# Reading a Predicted Interface: Antibody Mutations Against Ribosome-Associated Inhibitor A

The target is ribosome-associated inhibitor A from Vibrio; the sequence shown may be one domain of it. The binder is an antibody Fv, a VH paired with a VL.

Target, ribosome-associated inhibitor A: MKLNITGKNIDVTSAIRNHIESKFKKLEKWQVDLISCQATFSEEPNKQKKFEASIRVPKGQLTASAVHEDLYVAINEVEQKLGRQLNKYSHKHEAKRGVTPIPLEEE

Starting design, VH and VL: VH: QVQLQESGPGLVQPSQSLSITCTVSGFSLTSYIIHWVRQSPGKGLEWLGVIAYSGGTEYNAAFISRLSISKDNSKSQVFFKMNSLQTNDTAIYFCVRDLYFSFALAYWGQGTLVTVSA VL: DVLMTQTPLSLPVSLGDQASISCRSSQTLSEGLSWPFLEWYLQKPGQSPKLLIYKASTRFSGVPDRFSGSGSGTDFTLKISRVEAADLGVYYCFQTFHDPLTFGGGTKLEIK

Predicted complex (target, then binder):
Amino acid sequence: MKLNITGKNIDVTSAIRNHIESKFKKLEKWQVDLISCQATFSEEPNKQKKFEASIRVPKGQLTASAVHEDLYVAINEVEQKLGRQLNKYSHKHEAKRGVTPIPLEEE
Amino acid sequence: QVQLQESGPGLVQPSQSLSITCTVSGFSLTSYIIHWVRQSPGKGLEWLGVIAYSGGTEYNAAFISRLSISKDNSKSQVFFKMNSLQTNDTAIYFCVRDLYFSFALAYWGQGTLVTVSA
Amino acid sequence: DVLMTQTPLSLPVSLGDQASISCRSSQTLSEGLSWPFLEWYLQKPGQSPKLLIYKASTRFSGVPDRFSGSGSGTDFTLKISRVEAADLGVYYCFQTFHDPLTFGGGTKLEIK
Repeated sequence: MKLNITGKNIDVTSAIRNHIESKFKKLEKWQVDLISCQATFSEEPNKQKKFEASIRVPKGQLTASAVHEDLYVAINEVEQKLGRQLNKYSHKHEAKRGVTPIPLEEE
Repeated sequence: QVQLQESGPGLVQPSQSLSITCTVSGFSLTSYIIHWVRQSPGKGLEWLGVIAYSGGTEYNAAFISRLSISKDNSKSQVFFKMNSLQTNDTAIYFCVRDLYFSFALAYWGQGTLVTVSA
Repeated sequence: DVLMTQTPLSLPVSLGDQASISCRSSQTLSEGLSWPFLEWYLQKPGQSPKLLIYKASTRFSGVPDRFSGSGSGTDFTLKISRVEAADLGVYYCFQTFHDPLTFGGGTKLEIK
């Protein structure tokens, strides 16, 4: 999955980029045409990390964010939130054909 | 250097189809998405649709019944086709590459004027 | 469709003045994110539109820092701290959150 990943006052290291790309690859299982995907991470007060992402799909913009002291936990949380939205989106657009939604993945 | 150039017919008669070719250079259509926008005196700037790097499309609902966007990655060309033109479709038509999956319309072609008149 | 209302329609200025252009959307342009899906463009006579600002406040590469964007929810502002001749033209806001994507009607920045 191709993503625009930016950091506010935090360097986007290859380790961070690889983790985000690996987690977000799981979102491809929904077989939804992902037109664009962008993510931003930043440092918040009290050593919290914020991770935010948006995905453009046909006729929709799916968004999620999470704050956690561990950036990798925040990334996982956002991936799960987007997965639930993609599941709902996939079901809505496949309802005419009777397609059963793909269950959300547990981490 | 990123460049986009539209090539269209100039003049079209009412009820006929419009075909515009956008030729791109300085980047690969397998890695970037292309938007289509038009500008007319009556309606200003209107977003028409987009084709993703994967070939997936999204159309403005007002045009979806008569608009088709396709591409040939090997020729670096994006194709815009719109059926059933009327005089209020007279506009300058642009192809646009976004910044990088952000829907920020960073790189515009020069545009091609399409006039629809009897 | 989301309506993007720009005010004023025409903004006469003297060179060196500050200019302020407003854009209001009929629906919020963000949902739980720190940035709204709003952009600003300048179109000079005879040219294609040029991207100035995206995410409401982020300047595109090469855009001078006298351009600044702000706002959230439904109310957005573009400010030019000291207007130069090169800044004259029509400014458009653009929202990329709701389908279809929609532009504002434009604000013409012109000399008094």

Residues are numbered sequentially along each chain, not by an antibody numbering scheme. Structures and binding effects alike are computed, with a model judging each interface in silico; nothing here is measured.

The site combines target strands, including N4, I35 to Q38, T40, E52 to S54, R56 and Q61 to A64, with loop residues such as K2, L3, L34, P58 and K59. It offers greasy patches, polar strand edges and several charges.

In the starting model, VH covers one side. T30 and S31 hydrogen-bond to target K2, Y53 packs against K2, and A52 sits on I35. In CDR-H3, Y100, F101 and F103 spread over L3, N4, K2, I35, S36 and R56. VL covers the other side, where L33, S34, W35 and F37 of CDR-L1 line up along E52, T63, Q38, T40, S54 and Q61. Target R56 is held by two acids, VH E58 and VL D99.

Each mutant below changes the working design, meaning the best design so far.

## 1. VL L33W

The mutation is L to W at position 33 of VL, in CDR-L1. The leucine packs against target E52 and T63.

Put simply, L to W at position 33 is predicted to make this binder stick to the target much less tightly. The working design stays as it was. The model finds no reliable placement for the mutant, so there are no new contacts to read. A likely reason is size: indole is far bulkier than leucine, and the space beside E52 and T63 may not hold it.

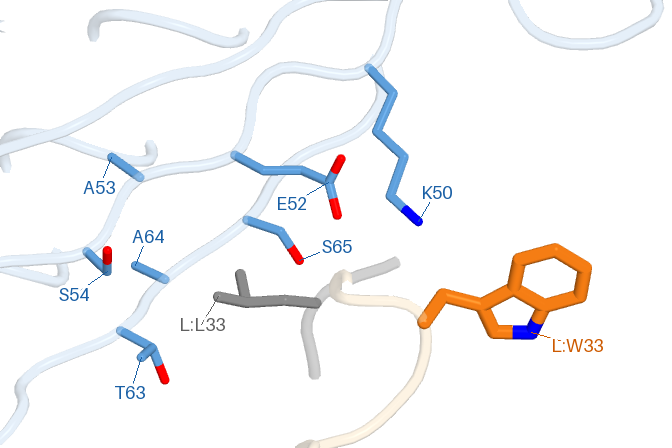
VL L33W laid onto the earlier design's pose, near target E52 and T63, with the old side chain gray, the new one orange and the target's residues blue. In every panel, a dashed line is a polar contact in that particular model; the description keeps to bonds found in a majority of the models.

## 2. VH S102G

The mutation is S to G at position 102 of VH, in CDR-H3. The serine makes only slight contact with target Q38.

Consider S to G at position 102, which is predicted to worsen binding severely. The working design is kept. Again the model cannot place the mutant with confidence. So small a contact hardly explains so large a loss. Glycine is the most flexible residue, so a looser CDR-H3 is one possible reason.

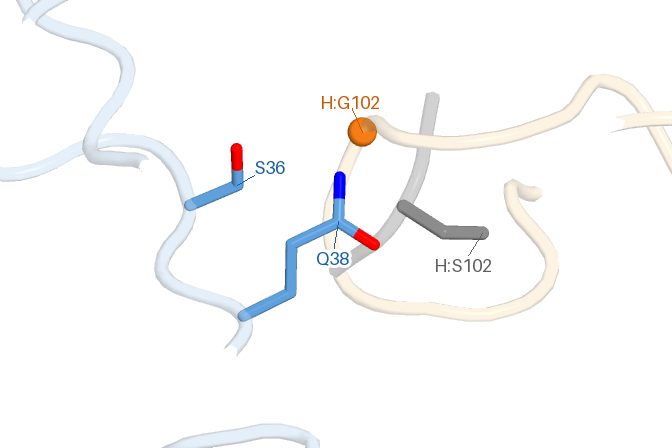
VH S102G laid onto the earlier design's pose, with target S36 and Q38.

## 3. VL L33Y

The mutation is L to Y at position 33 of VL, where leucine packs against target E52 and T63.

My guess, following the model, is that L to Y at position 33 strongly weakens binding. The working design is unchanged. No trustworthy pose emerges. Tyrosine, like tryptophan, is larger than leucine, so limited room is a reason that would fit both mutants at this position.

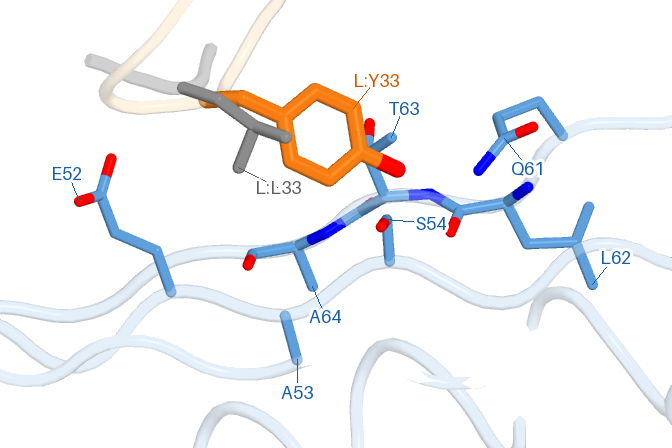
VL L33Y laid onto the earlier design's pose, with target E52, Q61 and T63 among the residues drawn.

## 4. VH F101I

The mutation is F to I at position 101 of VH, in CDR-H3. The phenylalanine packs against target K2 and S36.

Applied to the working design, F to I at position 101 is predicted to disfavor binding by a wide margin. The phenylalanine stays. The mutant's position at the interface is left unresolved. Isoleucine is still hydrophobic, so greasiness alone may not be enough here; the flat aromatic ring is probably part of what suits this spot.

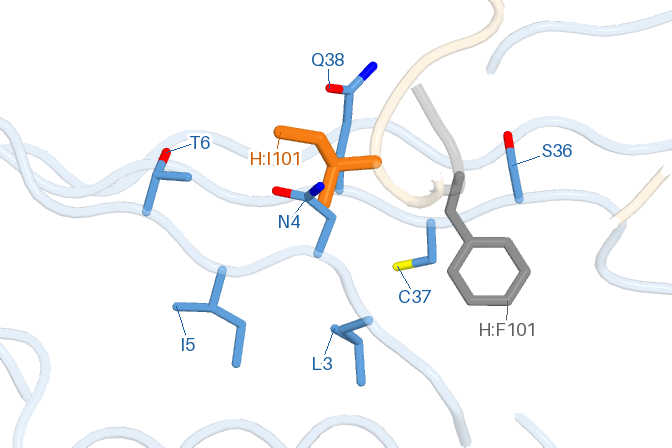
VH F101I laid onto the earlier design's pose, with target L3, N4 and S36 among the residues drawn.

## 5. VL E31T and S34K

Two mutations come together in CDR-L1 of VL: E to T at position 31 and S to K at position 34. E31 hydrogen-bonds through its backbone to target T63. S34 hydrogen-bonds to target E52 through both its backbone and its side chain.

Predicted binding to the target is what is examined for the E31T and S34K variant, and the result is a large loss relative to the working design, which is retained. Neither new residue can be placed with confidence. A lysine might be expected to pair with acidic E52, so simple charge matching does not foresee this result. The pair cannot say which mutation does the harm.

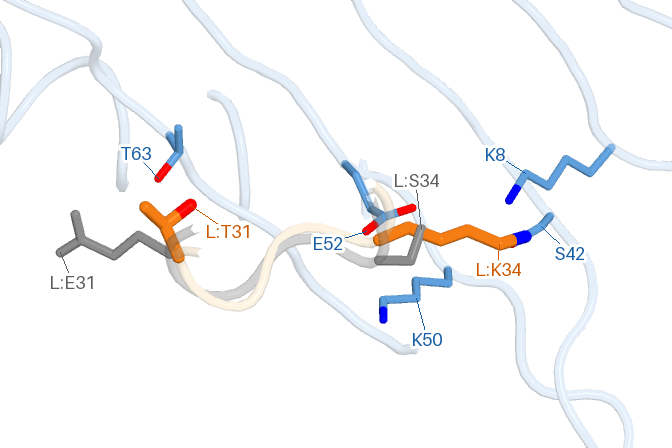
VL E31T and S34K laid onto the earlier design's pose, with target E52 and T63 among the residues drawn.

## 6. VH F103P and VL F37G

This mutant changes both chains: F to P at position 103 of VH, in CDR-H3, and F to G at position 37 of VL, in CDR-L1. VH F103 packs against target I35, S36 and R56. VL F37 packs against S54, Q61 and T63.

Put simply, F103P with F37G is predicted to make this binder stick to the target far less tightly. Both phenylalanines remain in the working design. The model offers no dependable pose. Two aromatic rings disappear at once, so lost packing surface is a reasonable explanation, but the shares of the two mutations cannot be separated.

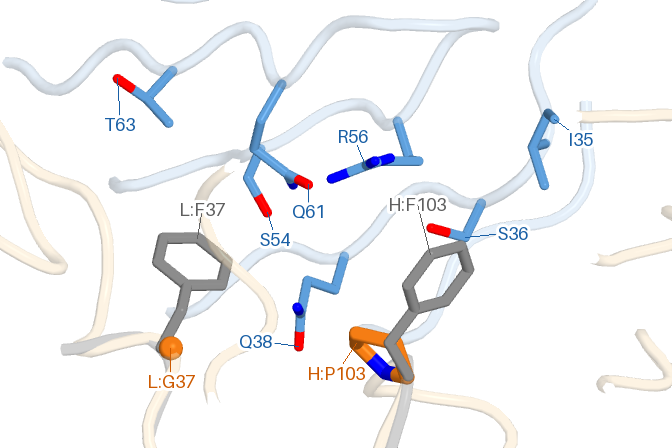
VH F103P and VL F37G laid onto the earlier design's pose, with target I35, R56 and Q61 among the residues drawn.

## 7. VL S34A

The mutation is S to A at position 34 of VL. As before, the serine hydrogen-bonds to target E52 through backbone and side chain.

Consider S to A at position 34, which is predicted to worsen binding greatly. The serine is kept. The mutant has no settled placement. This small change removes little more than a hydroxyl, so the likely reason is the loss of the side-chain hydrogen bond to E52, which alanine cannot make.

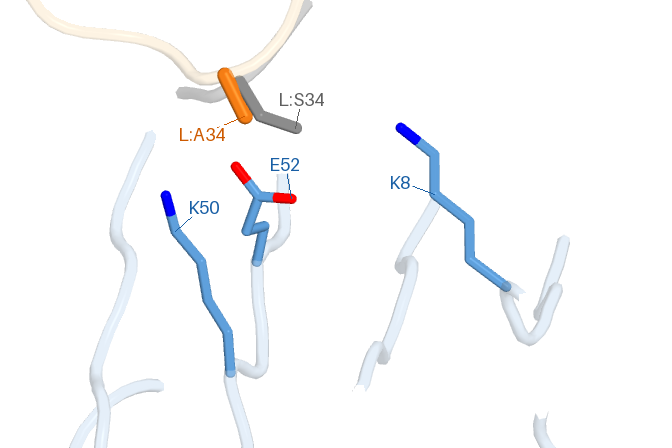
VL S34A laid onto the earlier design's pose, with target K8, K50 and E52.

## 8. VH F101D

The mutation is F to D at position 101 of VH, where the phenylalanine packs against target K2 and S36.

My guess, again following the model, is that F to D at position 101 weakens binding severely. The working design does not change. No confident arrangement is found. An acid near K2 sounds attractive, but aspartate gives up the ring and its hydrophobic surface, which probably matters more here.

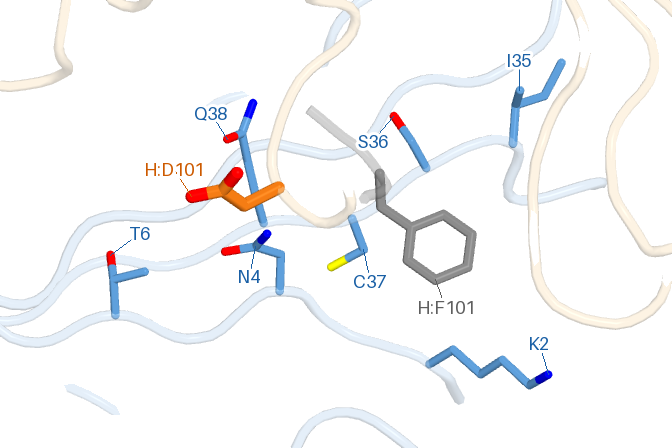
VH F101D laid onto the earlier design's pose, with target K2, N4 and S36 among the residues drawn.

## 9. VL F37L

The mutation is F to L at position 37 of VL. The phenylalanine packs against target S54, Q61 and T63.

Applied to the working design, F to L at position 37 is predicted to disfavor binding, a plain loss but not a collapse. The phenylalanine stays. This time there is a pose to read: the leucine only grazes Q38, S54 and Q61. Elsewhere, VH I33 now packs on I35, VH S102 packs on Q38 and VL W35 hydrogen-bonds to E52, while VH A52 loses its packing on I35. The gains evidently do not compensate, probably because leucine offers less surface than the ring.

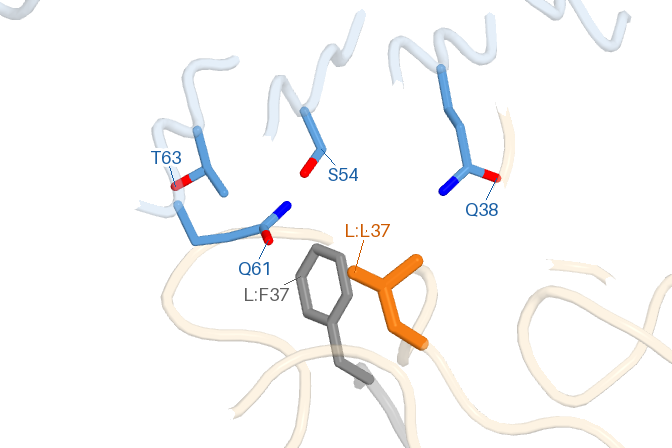
VL F37L, with target Q38, S54, Q61 and T63.

## 10. VH F101W

The mutation is F to W at position 101 of VH. The phenylalanine packs against target K2 and S36.

Predicted binding to the target is what is examined for the F101W variant, and the result is a plain loss relative to the working design, which carries on unchanged. The tryptophan keeps K2 and S36 and adds packing on C37. The contacts therefore do not explain the loss. The extra bulk may carry a cost that a contact list does not show.

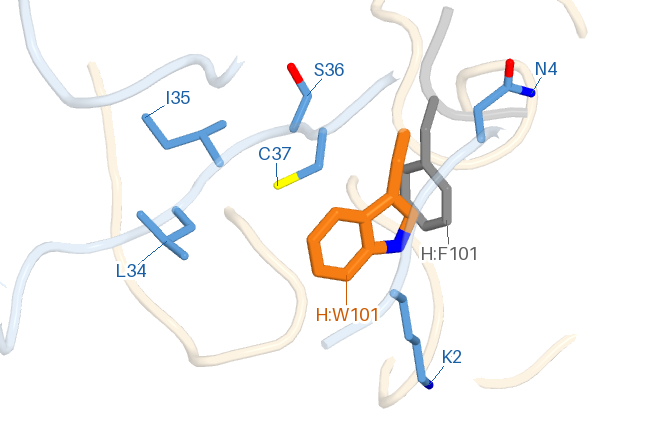
VH F101W, with target K2, S36 and C37 among the residues drawn.

## 11. VH S102T

The mutation is S to T at position 102 of VH, where the serine lightly touches target Q38.

Put simply, S to T at position 102 is predicted to make this binder stick to the target more tightly. The gain is plain, and T102 is carried forward. The threonine still makes light contact with Q38 and now also reaches N4. Threonine keeps serine's hydroxyl and adds a methyl group, so a little extra surface may help, though such slight contacts explain the gain only in part.

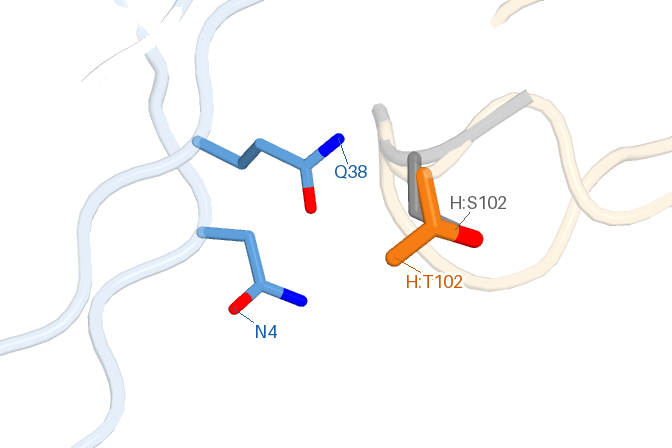
VH S102T, with target N4 and Q38.

## 12. VH S54N

The mutation is S to N at position 54 of VH, in CDR-H2. The serine has no steady contact with the target.

Consider S to N at position 54, which is predicted to improve binding. The improvement is plain, and N54 joins T102 in the working design. The asparagine side chain now hydrogen-bonds to the backbone of target L34. The likely reason is reach: asparagine is longer than serine and carries a polar amide, so an idle position gains a partner.

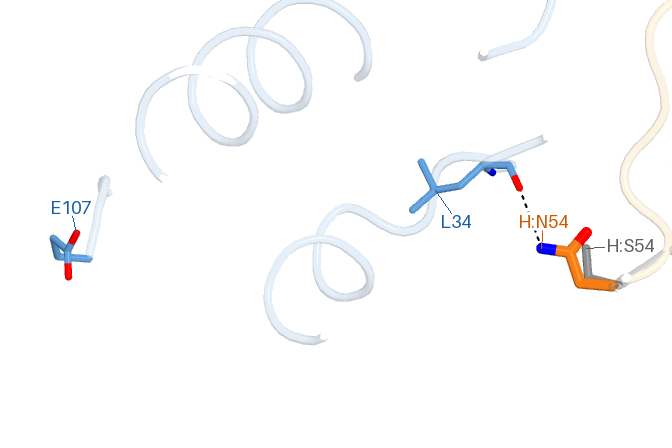
VH S54N, with target L34 and E107.

## 13. VH Y100N and F101Q

Two neighbors in CDR-H3 of VH change together: Y to N at position 100 and F to Q at position 101. Y100 packs on target N4 and hydrogen-bonds to it through the backbone. F101 now packs against K2, L3 and S36.

My guess, with the model, is that Y100N plus F101Q strongly weakens binding. Both original residues stay. Neither new side chain has a reliable position. Two aromatic rings give way to polar groups, which would cost packing surface, but this mutant cannot tell which loss matters.

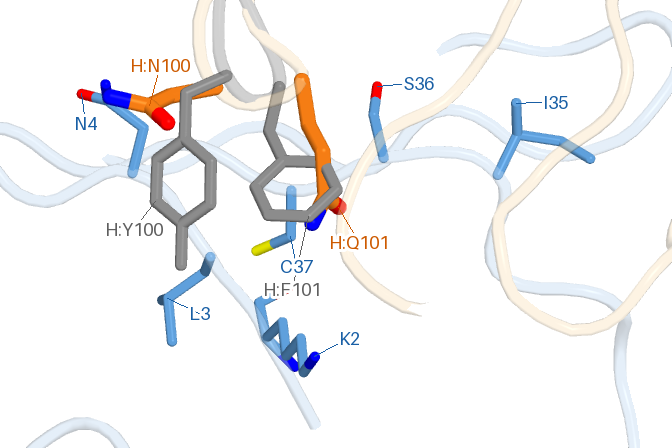
VH Y100N and F101Q laid onto the earlier design's pose, with target K2, L3, N4 and S36 among the residues drawn.

## 14. VH F101Q

The mutation is F to Q at position 101 of VH, this time alone. The phenylalanine packs against target K2, L3 and S36.

Applied to the working design, F to Q at position 101 is predicted to disfavor binding heavily. The phenylalanine is retained. No confident pose is available here either. Glutamine is polar and has no ring, so it is probably a poor stand-in. This single mutation is enough for a large predicted loss, which leaves the part played by Y100N in the previous pair open.

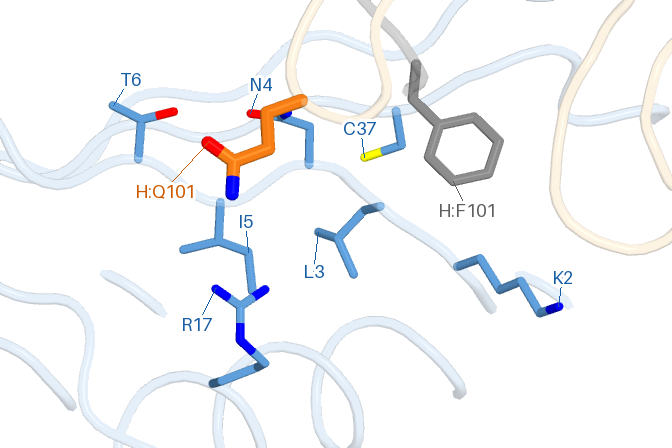
VH F101Q laid onto the earlier design's pose, with target K2, L3 and N4 among the residues drawn.

## 15. VL W35F

The mutation is W to F at position 35 of VL, in CDR-L1. The tryptophan packs against target Q38, T40 and E52.

Predicted binding to the target is what is examined for the W35F variant, and the result is a large loss relative to the working design, where the tryptophan stays. The phenylalanine only skims Q38. VL L33 picks up packing on E52, but VL K55 loses a hydrogen bond to Q38 and VL F97 loses its backbone hydrogen bond to R56. The smaller ring probably covers too little of the surface.

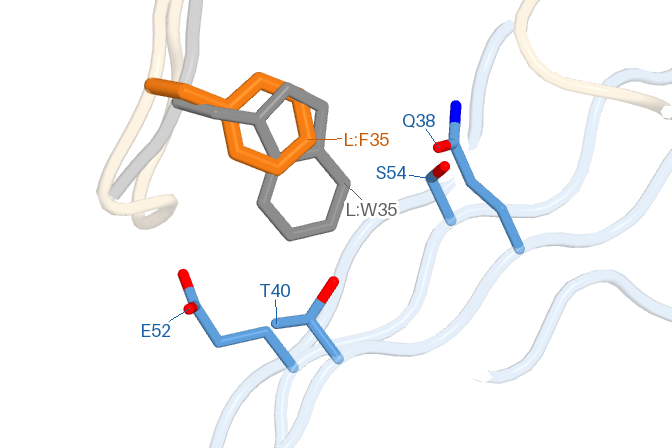
VL W35F, with target Q38, T40, E52 and S54.

## 16. VH Y100N and VL E31G

One mutation falls in each chain: Y to N at position 100 of VH and E to G at position 31 of VL. Y100 packs on target N4 and hydrogen-bonds to it through the backbone. E31 hydrogen-bonds through its backbone to T63.

Put simply, Y100N with E31G is predicted to make this binder stick to the target more tightly. The gain is plain, and both mutations enter the working design. Both backbone hydrogen bonds survive, which fits the fact that neither depends on the side chain that was replaced. VH F101 gains packing on N4 but loses it on S36, and VL D99 loses a hydrogen bond to the backbone of G60. The contacts do not account for the gain, and credit cannot be divided between the two.

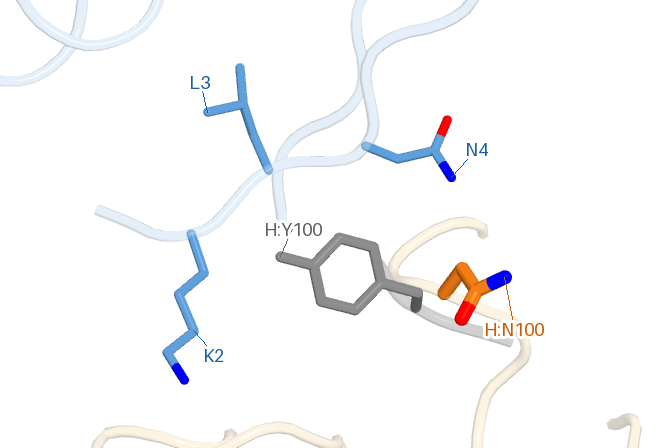
VH Y100N, with target K2, L3 and N4.

## 17. VH T30R

The mutation is T to R at position 30 of VH, in CDR-H1. The threonine hydrogen-bonds through its backbone to target K2.

Consider T to R at position 30, which is predicted to leave binding about where it was. The working design keeps its threonine. The arginine hardly meets K2, and neighboring VH S31 loses its hydrogen bond to the same lysine. Arginine and lysine are both positive, so little attraction is expected between them. Why the lost contacts do not cost more is not explained by the model's contacts.

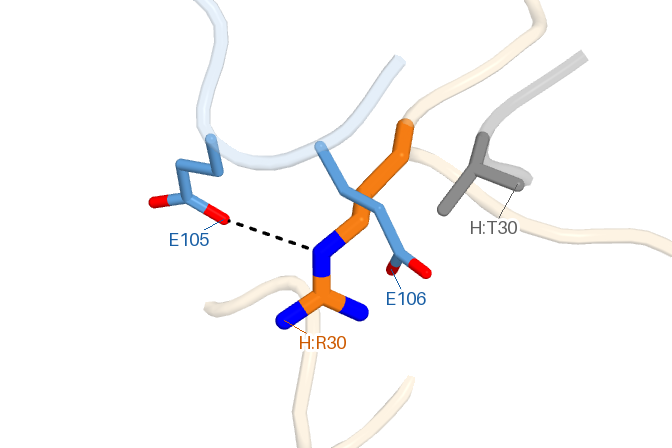
VH T30R, with target E105 and E106.

## 18. VH Y53H

The mutation is Y to H at position 53 of VH, in CDR-H2. The tyrosine packs on target K2, and its side chain hydrogen-bonds to the K2 backbone.

My guess, as the model has it, is that Y to H at position 53 leaves binding about unchanged. The tyrosine remains. Histidine still packs on K2 but gives up the hydrogen bond, and VH F101 loses its packing on N4. Histidine is also aromatic, so the retained packing may be what keeps the two designs close.

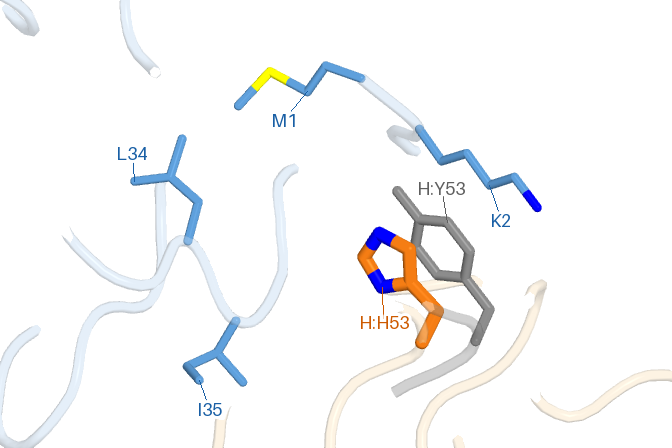
VH Y53H, with target M1, K2, L34 and I35.

## The final design

The best design overall carries S54N, Y100N and S102T in VH and E31G in VL. It is predicted to bind far better than the starting design, and its modelled interface is a confident one.

Final design, VH and VL: VH: QVQLQESGPGLVQPSQSLSITCTVSGFSLTSYIIHWVRQSPGKGLEWLGVIAYNGGTEYNAAFISRLSISKDNSKSQVFFKMNSLQTNDTAIYFCVRDLNFTFALAYWGQGTLVTVSA VL: DVLMTQTPLSLPVSLGDQASISCRSSQTLSGGLSWPFLEWYLQKPGQSPKLLIYKASTRFSGVPDRFSGSGSGTDFTLKISRVEAADLGVYYCFQTFHDPLTFGGGTKLEIK

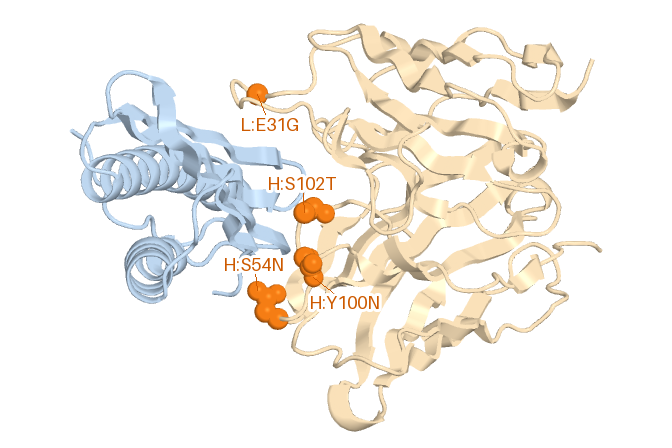
The whole final complex, with the target pale blue, the binder pale orange, and the side chains that differ from the start shown as orange spheres.

## What this target wants from a binder

The predictions favor an aromatic core that is shaped quite specifically. At VH 101, next to target K2, L3 and N4, they favor phenylalanine: isoleucine, aspartate and glutamine all fare much worse, and tryptophan fares worse too. At VL 35, tryptophan is favored over phenylalanine for covering Q38, T40 and E52. At VL 37, phenylalanine is favored over leucine beside S54 and Q61. VH F103 packs well on I35, S36 and R56, but it was changed only together with VL F37, so its own weight is uncertain.

Small residues matter as well. VL 34 favors serine, whose hydroxyl answers target E52. VL 33 favors leucine over the larger tryptophan and tyrosine. VH 102 favors threonine over serine, and serine over glycine. VH 54 favors asparagine, which can reach the L34 backbone.

Some positions look more forgiving. VH 30 and VH 53 each accept the one substitution tried, with little predicted change. Asparagine at VH 100 and glycine at VL 31 are favored as a pair, and their separate effects are unknown. VH E58 and VL D99 both form salt bridges with target R56. They were never varied, so keeping an acid at each is a sensible inference from the model, not a tested result.

What the predictions advise against is trading the central rings for polar or smaller side chains, crowding VL 33, or removing the VL 34 hydroxyl. They also carry a warning for the designer: an added contact, or a charge that seems to match, does not guarantee a better predicted binder.